# Designing a minibinder against a DUF1398 protein

A tryptophan on one of the target's strands, surrounded by other aromatic side chains, marks this binding site. The target is a DUF1398 domain-containing protein from Actinomycetes, and the binder is a helical design of 91 residues.

Target sequence: MFTLAQIDELHARLGRAASLADYMRGLAAIGVVRFDSFLFDGHTEFYGDDGQRLASPAHHEVLTVAEMSDRASVVEHLRRHSDGETSYVEMSEALANSGVEKWVGDTAALTFTYRDRAGKRLLIEHVE

Starting binder: KKKKKKKKKKRKNFRKNVEESAKFIRKELQEVYDKGSKKVRKKVKKAQKILDEAVEEILKKAKKGSIFLWQFLFQQLVDQPLRLIEKLKKQ

Structure prediction before any mutation:
Amino acid sequence: MFTLAQIDELHARLGRAASLADYMRGLAAIGVVRFDSFLFDGHTEFYGDDGQRLASPAHHEVLTVAEMSDRASVVEHLRRHSDGETSYVEMSEALANSGVEKWVGDTAALTFTYRDRAGKRLLIEHVE
Amino acid sequence: KKKKKKKKKKRKNFRKNVEESAKFIRKELQEVYDKGSKKVRKKVKKAQKILDEAVEEILKKAKKGSIFLWQFLFQQLVDQPLRLIEKLKKQ
Repeated sequence: MFTLAQIDELHARLGRAASLADYMRGLAAIGVVRFDSFLFDGHTEFYGDDGQRLASPAHHEVLTVAEMSDRASVVEHLRRHSDGETSYVEMSEALANSGVEKWVGDTAALTFTYRDRAGKRLLIEHVE
Repeated sequence: KKKKKKKKKKRKNFRKNVEESAKFIRKELQEVYDKGSKKVRKKVKKAQKILDEAVEEILKKAKKGSIFLWQFLFQQLVDQPLRLIEKLKKQ
């Protein structure tokens, strides 16, 4: 079981963290087994193994997620952001237009999985 | 020399992206501060410190790895300031 206070404490402590993997391990340590970050508005939902759910606030304006997804477009826009060609918001817009509904963090496997509105896996990345 | 230039450019672009996100949040916090009571202003000052520390730590530590993952981590670190803004703008 985890609380909003534990999430907040983790985020405050993670100002000292070395990596996303450390962040995900910290989430696992407080009982978060999965998180979903939605392109709709950039909020994240944290899930426990007992079905508990907590939601973060929105991180950007509401976007329309395309019904049809395009894996090649997702790969290209992630590359563009990694190369510094796009901001966080610009990347989010591009991914939503490419059909990404959310990315799913598995805190045990240390993976990010990009999914479309139909639940189809578009891409999976190992975090380290 | 070419590798150092490319790495330096990526760091510059990442810094710009983080600072742009922080600028937006700072503007929102300032608006809440200006309209707020003494109690609200104290909470805003705490949120501003969290934001400033998040920027400093992310830019200091983002030397290796994925720019996307570091950007995502930064967005998580500013969750508390964003929650305060959301709560107080609804009032």

Every structure and effect described here is computed rather than measured. Each variant makes substitutions in the binder and is compared with the baseline, the best design so far.

## The rim and the aromatic pocket

Problem: Binder E57, on helix 2, rests against target G15. With E57N, is binding tightened or loosened?

Solution: Greatly loosened, the prediction says. N57 hydrogen-bonds to the target's G15 backbone and touches its R16, while binder N17 and K61 each lose a backbone hydrogen bond. Those losses may outweigh the local gain.

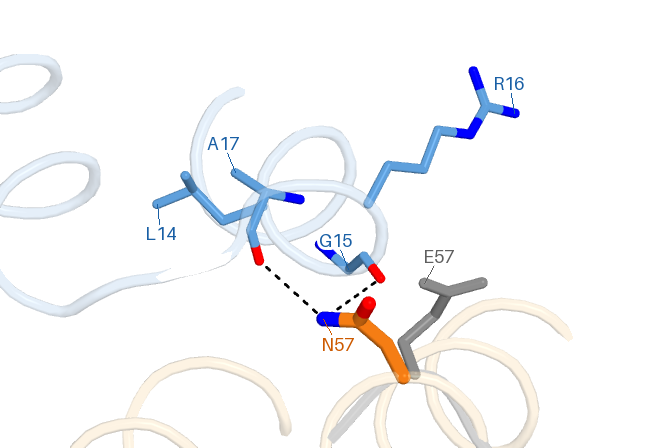
E57N, with the old side chain gray, the new one orange, and target L14, G15, R16 and A17 blue. Each close-up shows one of several predicted models, with close polar atoms joined by dashes; some don't hold up in repeat predictions, and the text doesn't count them.

Problem: On helix 3, F72 sits in the target's pocket of L20, F35, W103 and F112. Binder Q75 meets target H59 and Y88, L77 meets target H11 and L14, and R83 forms a salt bridge with target D8. What happens when the binder carries F72H/Q75D/L77E/R83Y?

Solution: Predicted binding deteriorates sharply, and the binder cannot be placed reliably. Making hydrophobic contacts polar and removing a salt bridge could both contribute.

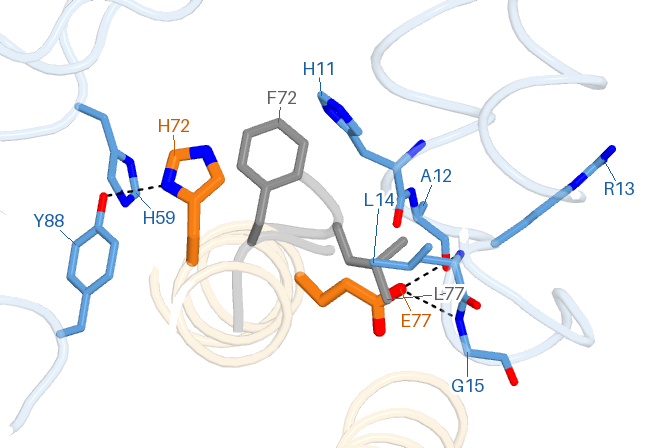
F72H and L77E, with target H11, L14, H59 and Y88.

Problem: K10, on helix 1, pairs with the negative charge of target D83. Does K10R represent an improvement?

Solution: No, modelled binding is about the same, so the baseline stays. R10 keeps the salt bridge and adds a hydrogen bond to the target's S82 backbone. Either positive side chain seems to serve.

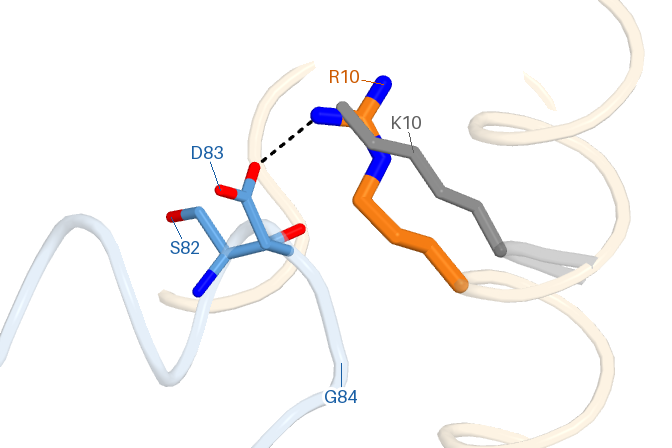
K10R beside target S82, D83 and G84.

Problem: Binder N13 touches target G84, N17 and K61 hydrogen-bond to target loop backbones, and F72 occupies the pocket. What happens if we go with N13E/N17E/K61Q/F72P?

Solution: Binding is predicted to get much weaker, with no dependable placement. Proline removes an aromatic ring and tends to break helices, making it a suspect, though its effect is not isolated.

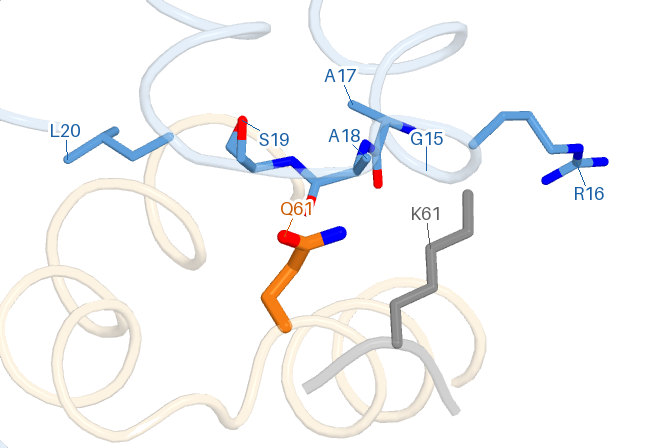
K61Q near target G15, A17 and A18, with the variant laid onto the earlier design's pose.

Problem: Binder F68 nestles among target L78, H81, M91, W103, F112 and Y114. Would F68M be a step backward?

Solution: Yes, computed binding worsens. M68 misses target H81 and F112, suggesting that a flexible chain fills this space less well than a ring.

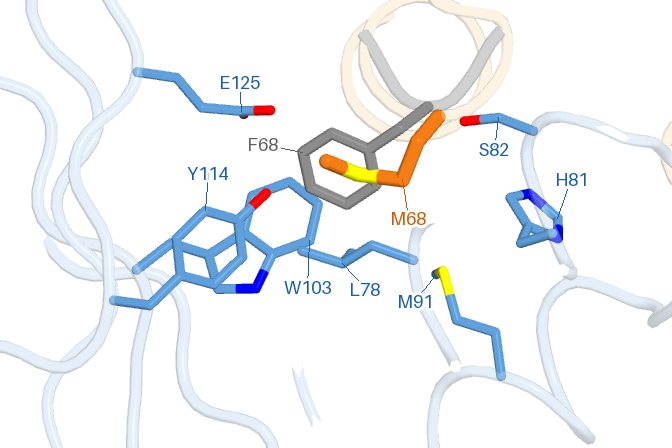
F68M among target L78, H81, M91, W103 and Y114.

Problem: Binder L73 lies against target L14 and Y23, while R83 reaches target L4 and D8. With L73V/R83K, is binding tightened or loosened?

Solution: Much loosened in the prediction, which leaves the binder's position uncertain. Both substitutions shorten a contacting side chain, and valine suits helices less well, so reach or helix stability may suffer.

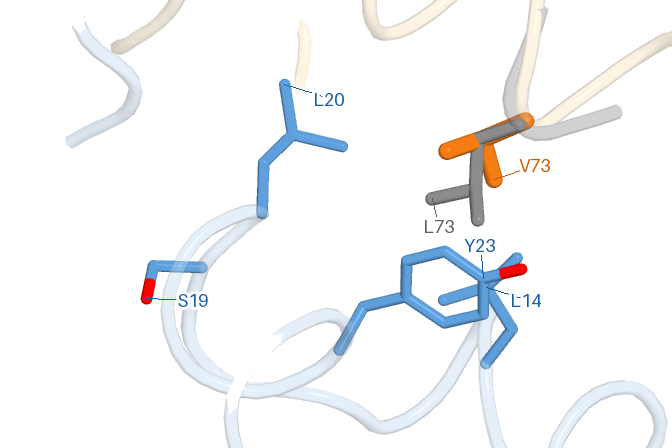
L73V near target L14, S19, L20 and Y23.

## The pocket and its edge

Problem: Binder L69 touches target L20 and F112. Does L69Y represent an improvement?

Solution: Yes, a predicted improvement, and it becomes the baseline. Y69 keeps those contacts, reaches target V127 and hydrogen-bonds to target E125. A ring with a polar tip may suit this partly polar edge better than leucine.

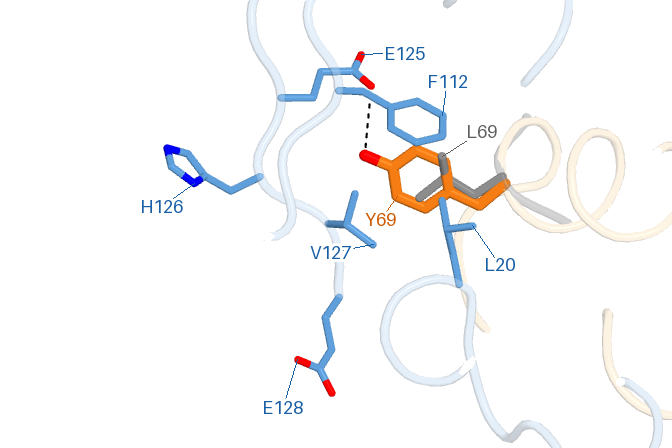
L69Y with target L20, F112, E125 and V127.

Problem: Binder Y69 now occupies that edge, while V78 only grazes target H59. What happens if we go with Y69G/V78Q?

Solution: Predicted binding improves, and both substitutions carry forward. G69 and Q78 make only glancing contact, but binder F24 now meets target H59 and H60. Removing bulk may let the binder settle differently, though the local contacts do not explain the gain and neither substitution can take sole credit.

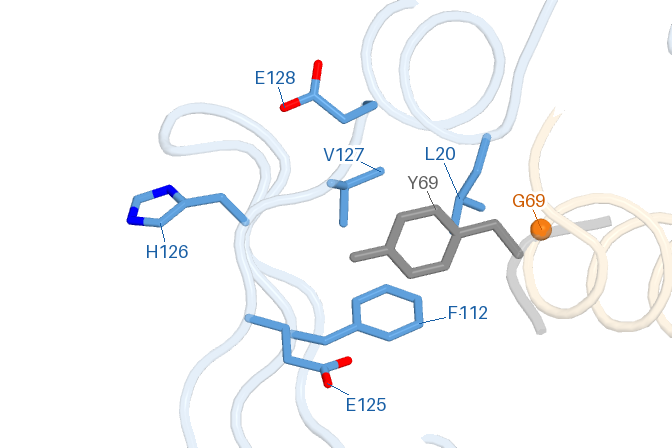
Y69G with target L20, F112, E125 and V127.

Problem: Binder F68 now contacts target L20, H81, M91, W103 and F112, and G69 skims target L20. Would F68M/G69Y be a step backward?

Solution: Yes, a large one in the model. Y69 regains its packing at the edge, but M68 touches only target H81. Leaving the pocket underfilled probably costs more than the edge supplies.

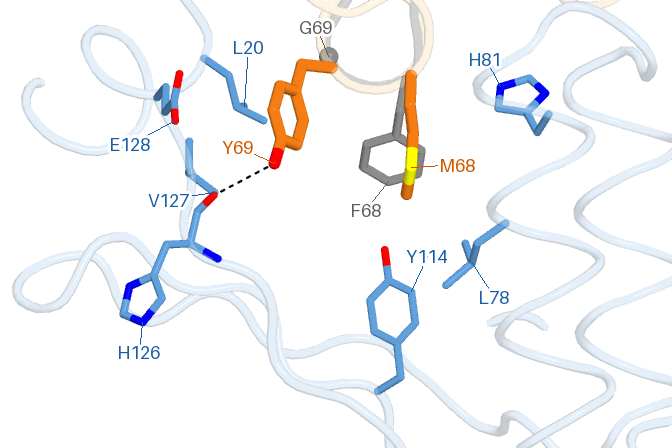
F68M/G69Y with target L20, H81, H126 and V127.

Problem: The baseline keeps F68 in that pocket. With F68M alone, is binding tightened or loosened?

Solution: Loosened, by the look of the prediction. M68 touches target L78, H81 and M91 but misses its W103 and F112, again suggesting that the ring matters. The milder loss hints that Y69 adds to the previous variant's trouble.

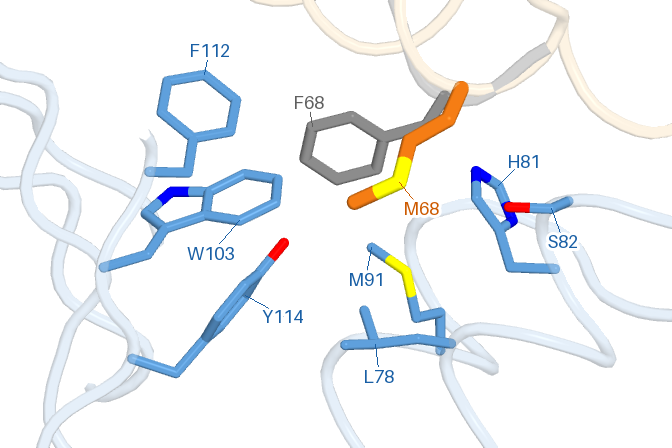
F68M among target H81, M91, W103 and F112.

Problem: Binder G69 makes little contact, while F72 meets target L20, F35, Y88, W103 and F112. Does G69Y/F72W represent an improvement?

Solution: No, a predicted regression. Y69 and W72 hydrogen-bond to target E125 and S37 respectively, but binder F24 leaves target H59 and H60. Two enlarged side chains may hinder seating, and this variant cannot separate their effects.

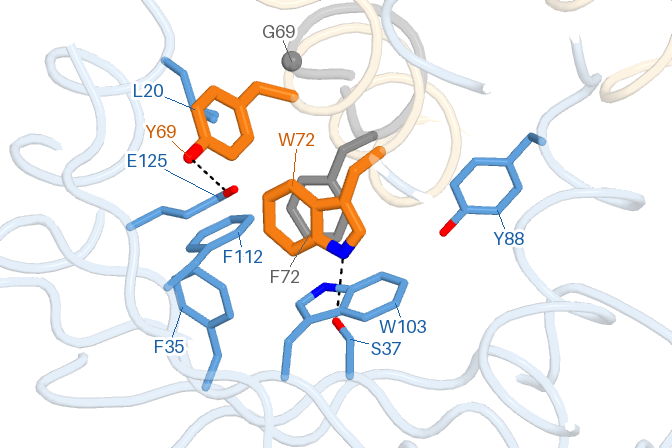
G69Y/F72W with target L20, S37, W103 and E125.

## The central helix and flanking loops

Problem: Binder N13 hydrogen-bonds to the target's G84 backbone, and Q76 to target H11 and Y23. What happens when the binder carries N13L/Q76W?

Solution: Binding is expected to deteriorate badly, and no trustworthy arrangement emerges. Lost amide hydrogen bonds or crowding by tryptophan could be responsible.

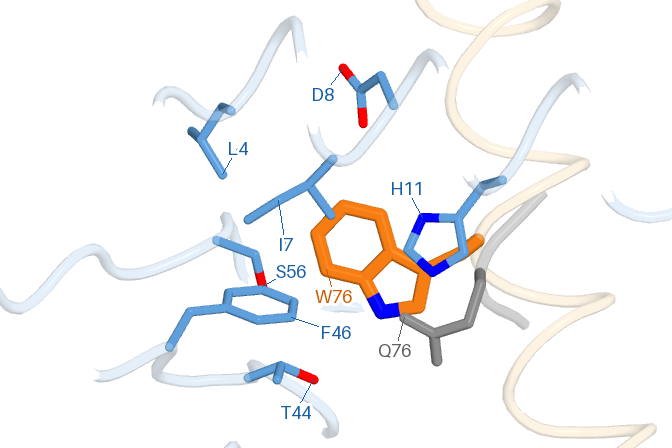
Q76W near target D8, H11, T44 and F46.

Problem: Binder K10 contacts target S82 and D83, E57 brushes target G15, F72 sits in the pocket, and Q75 meets target H59 and Y88. What happens if we go with K10R/E57N/F72W/Q75R?

Solution: Modelled binding improves, giving a new baseline in which the binder shifts. W72 hydrogen-bonds to target S37 and T44 amid the aromatic rings, and N57 to the backbones of target L14 and A17. R10 and R75 keep their predecessors' neighbours. E57N and F72W both appear in earlier setbacks, so their value probably depends on the surrounding sequence and how the binder sits.

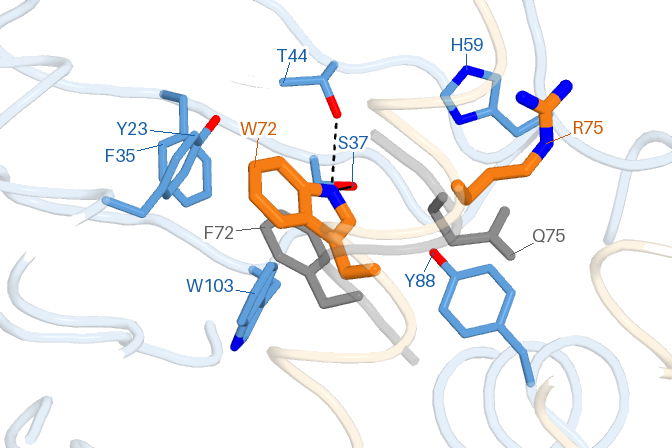
F72W and Q75R with target S37, T44, H59, Y88 and W103.

Problem: Binder K7 has no lasting contact, and K61 hydrogen-bonds to the target's A17 backbone. Would K7R/K61Q be a step backward?

Solution: No, the prediction is more like standing still, and the baseline stays. R7 remains unengaged, while Q61 bonds to the target's A18 backbone, apparently an even trade.

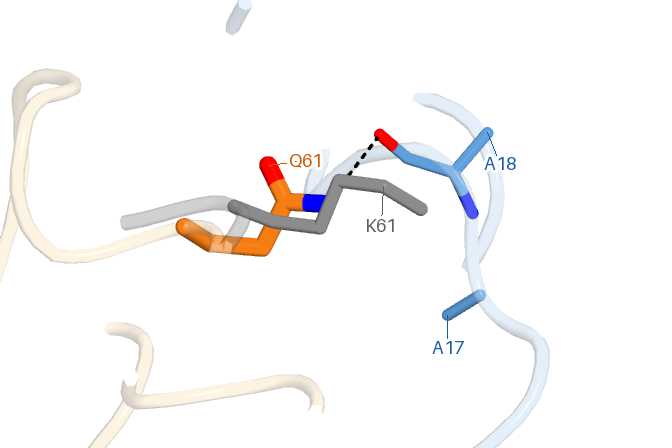
K61Q beside target A17 and A18.

Problem: Binder N17 and N57 hydrogen-bond to target backbone, Q71 leans on target Y88, and D79 meets target P57 and H59. With N17Q/N57D/Q71F/D79E, is binding tightened or loosened?

Solution: Greatly loosened, as computed. F71 and E79 keep the same partners, but Q17 and D57 switch backbone partners, and binder I50 and A54 lose their packing. Disturbing the asparagines' hydrogen bonds may unseat the flanking helices.

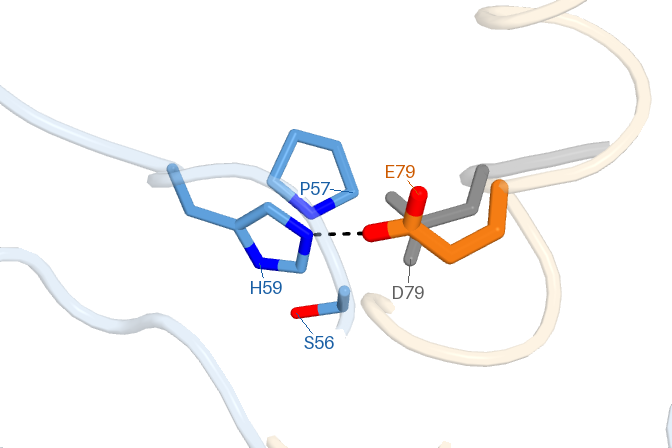
D79E beside target S56, P57 and H59.

Problem: Binder L73 and L77 together cover target H11, L14 and Y23. What happens when the binder carries L73E/L77K?

Solution: Predicted binding deteriorates steeply, without a credible bound position. Burying charges against this largely hydrophobic patch is probably costly.

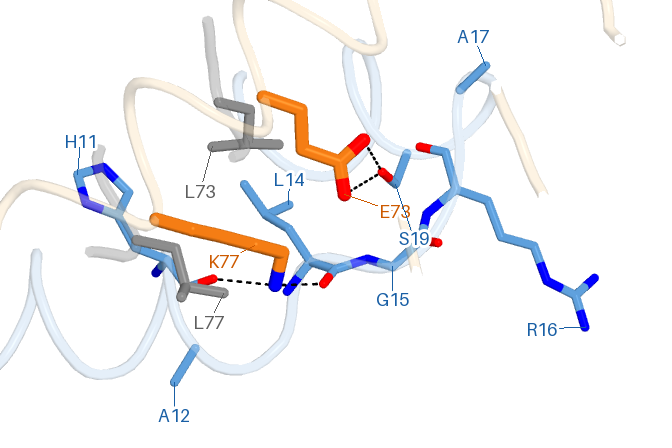
L73E/L77K near target H11, L14 and S19.

Problem: Binder N57 and K61 hydrogen-bond to the target's A17 backbone, loop residue G65 grazes target S82 and E125, and Q76 meets target H11 and H59. Does N57H/K61L/G65V/Q76M represent an improvement?

Solution: No, a large predicted regression, with the placement unresolved. Lost hydrogen bonds or a loop strained without its glycine may contribute.

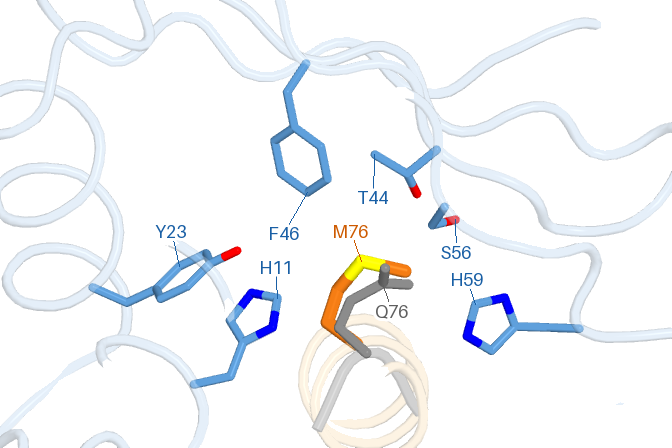
Q76M among target H11, Y23, T44 and H59.

## The whole interface

The best design carries K10R/E57N/L69G/F72W/Q75R/V78Q and is predicted to bind far better than the start, with a confidently modelled interface.

Final binder: KKKKKKKKKRRKNFRKNVEESAKFIRKELQEVYDKGSKKVRKKVKKAQKILDEAVENILKKAKKGSIFGWQWLFRQLQDQPLRLIEKLKKQ

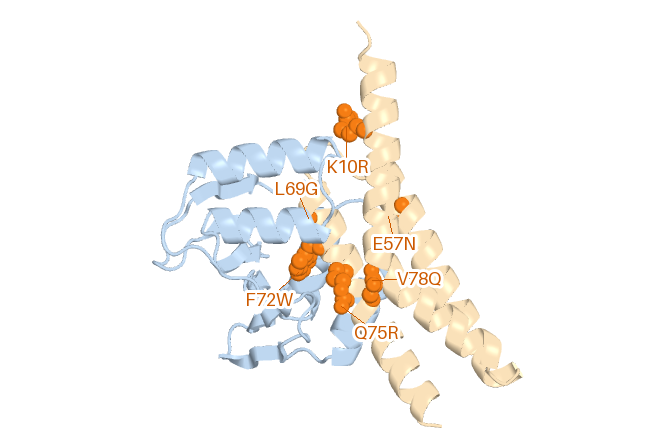
The final complex, with the target pale blue, the binder pale orange and side chains that differ from the start as orange spheres.

The predictions favor an interface centred on binder helix 3. Phenylalanine at 68 and an aromatic ring at 72 meet target W103, and in the final arrangement tryptophan at 72 also reaches the hydroxyls of target S37 and T44. Leucines at 73 and 77 cover target L14. Position 69 depends on context: tyrosine beats leucine, but glycine together with Q78 does better still.

Around this core, the favored binder uses asparagines at 17 and 57 for backbone hydrogen bonds, Q76 and D79 against target H59, and R83 against target D8, although the evidence for these comes mostly from grouped substitutions. Binder position 10 accepts lysine or arginine, and 61 appears to accept lysine or glutamine.

The predictions disfavor methionine at 68, as well as combinations that shorten L73, put charges at 73 or 77, place histidine or proline at 72, or make 76 hydrophobic.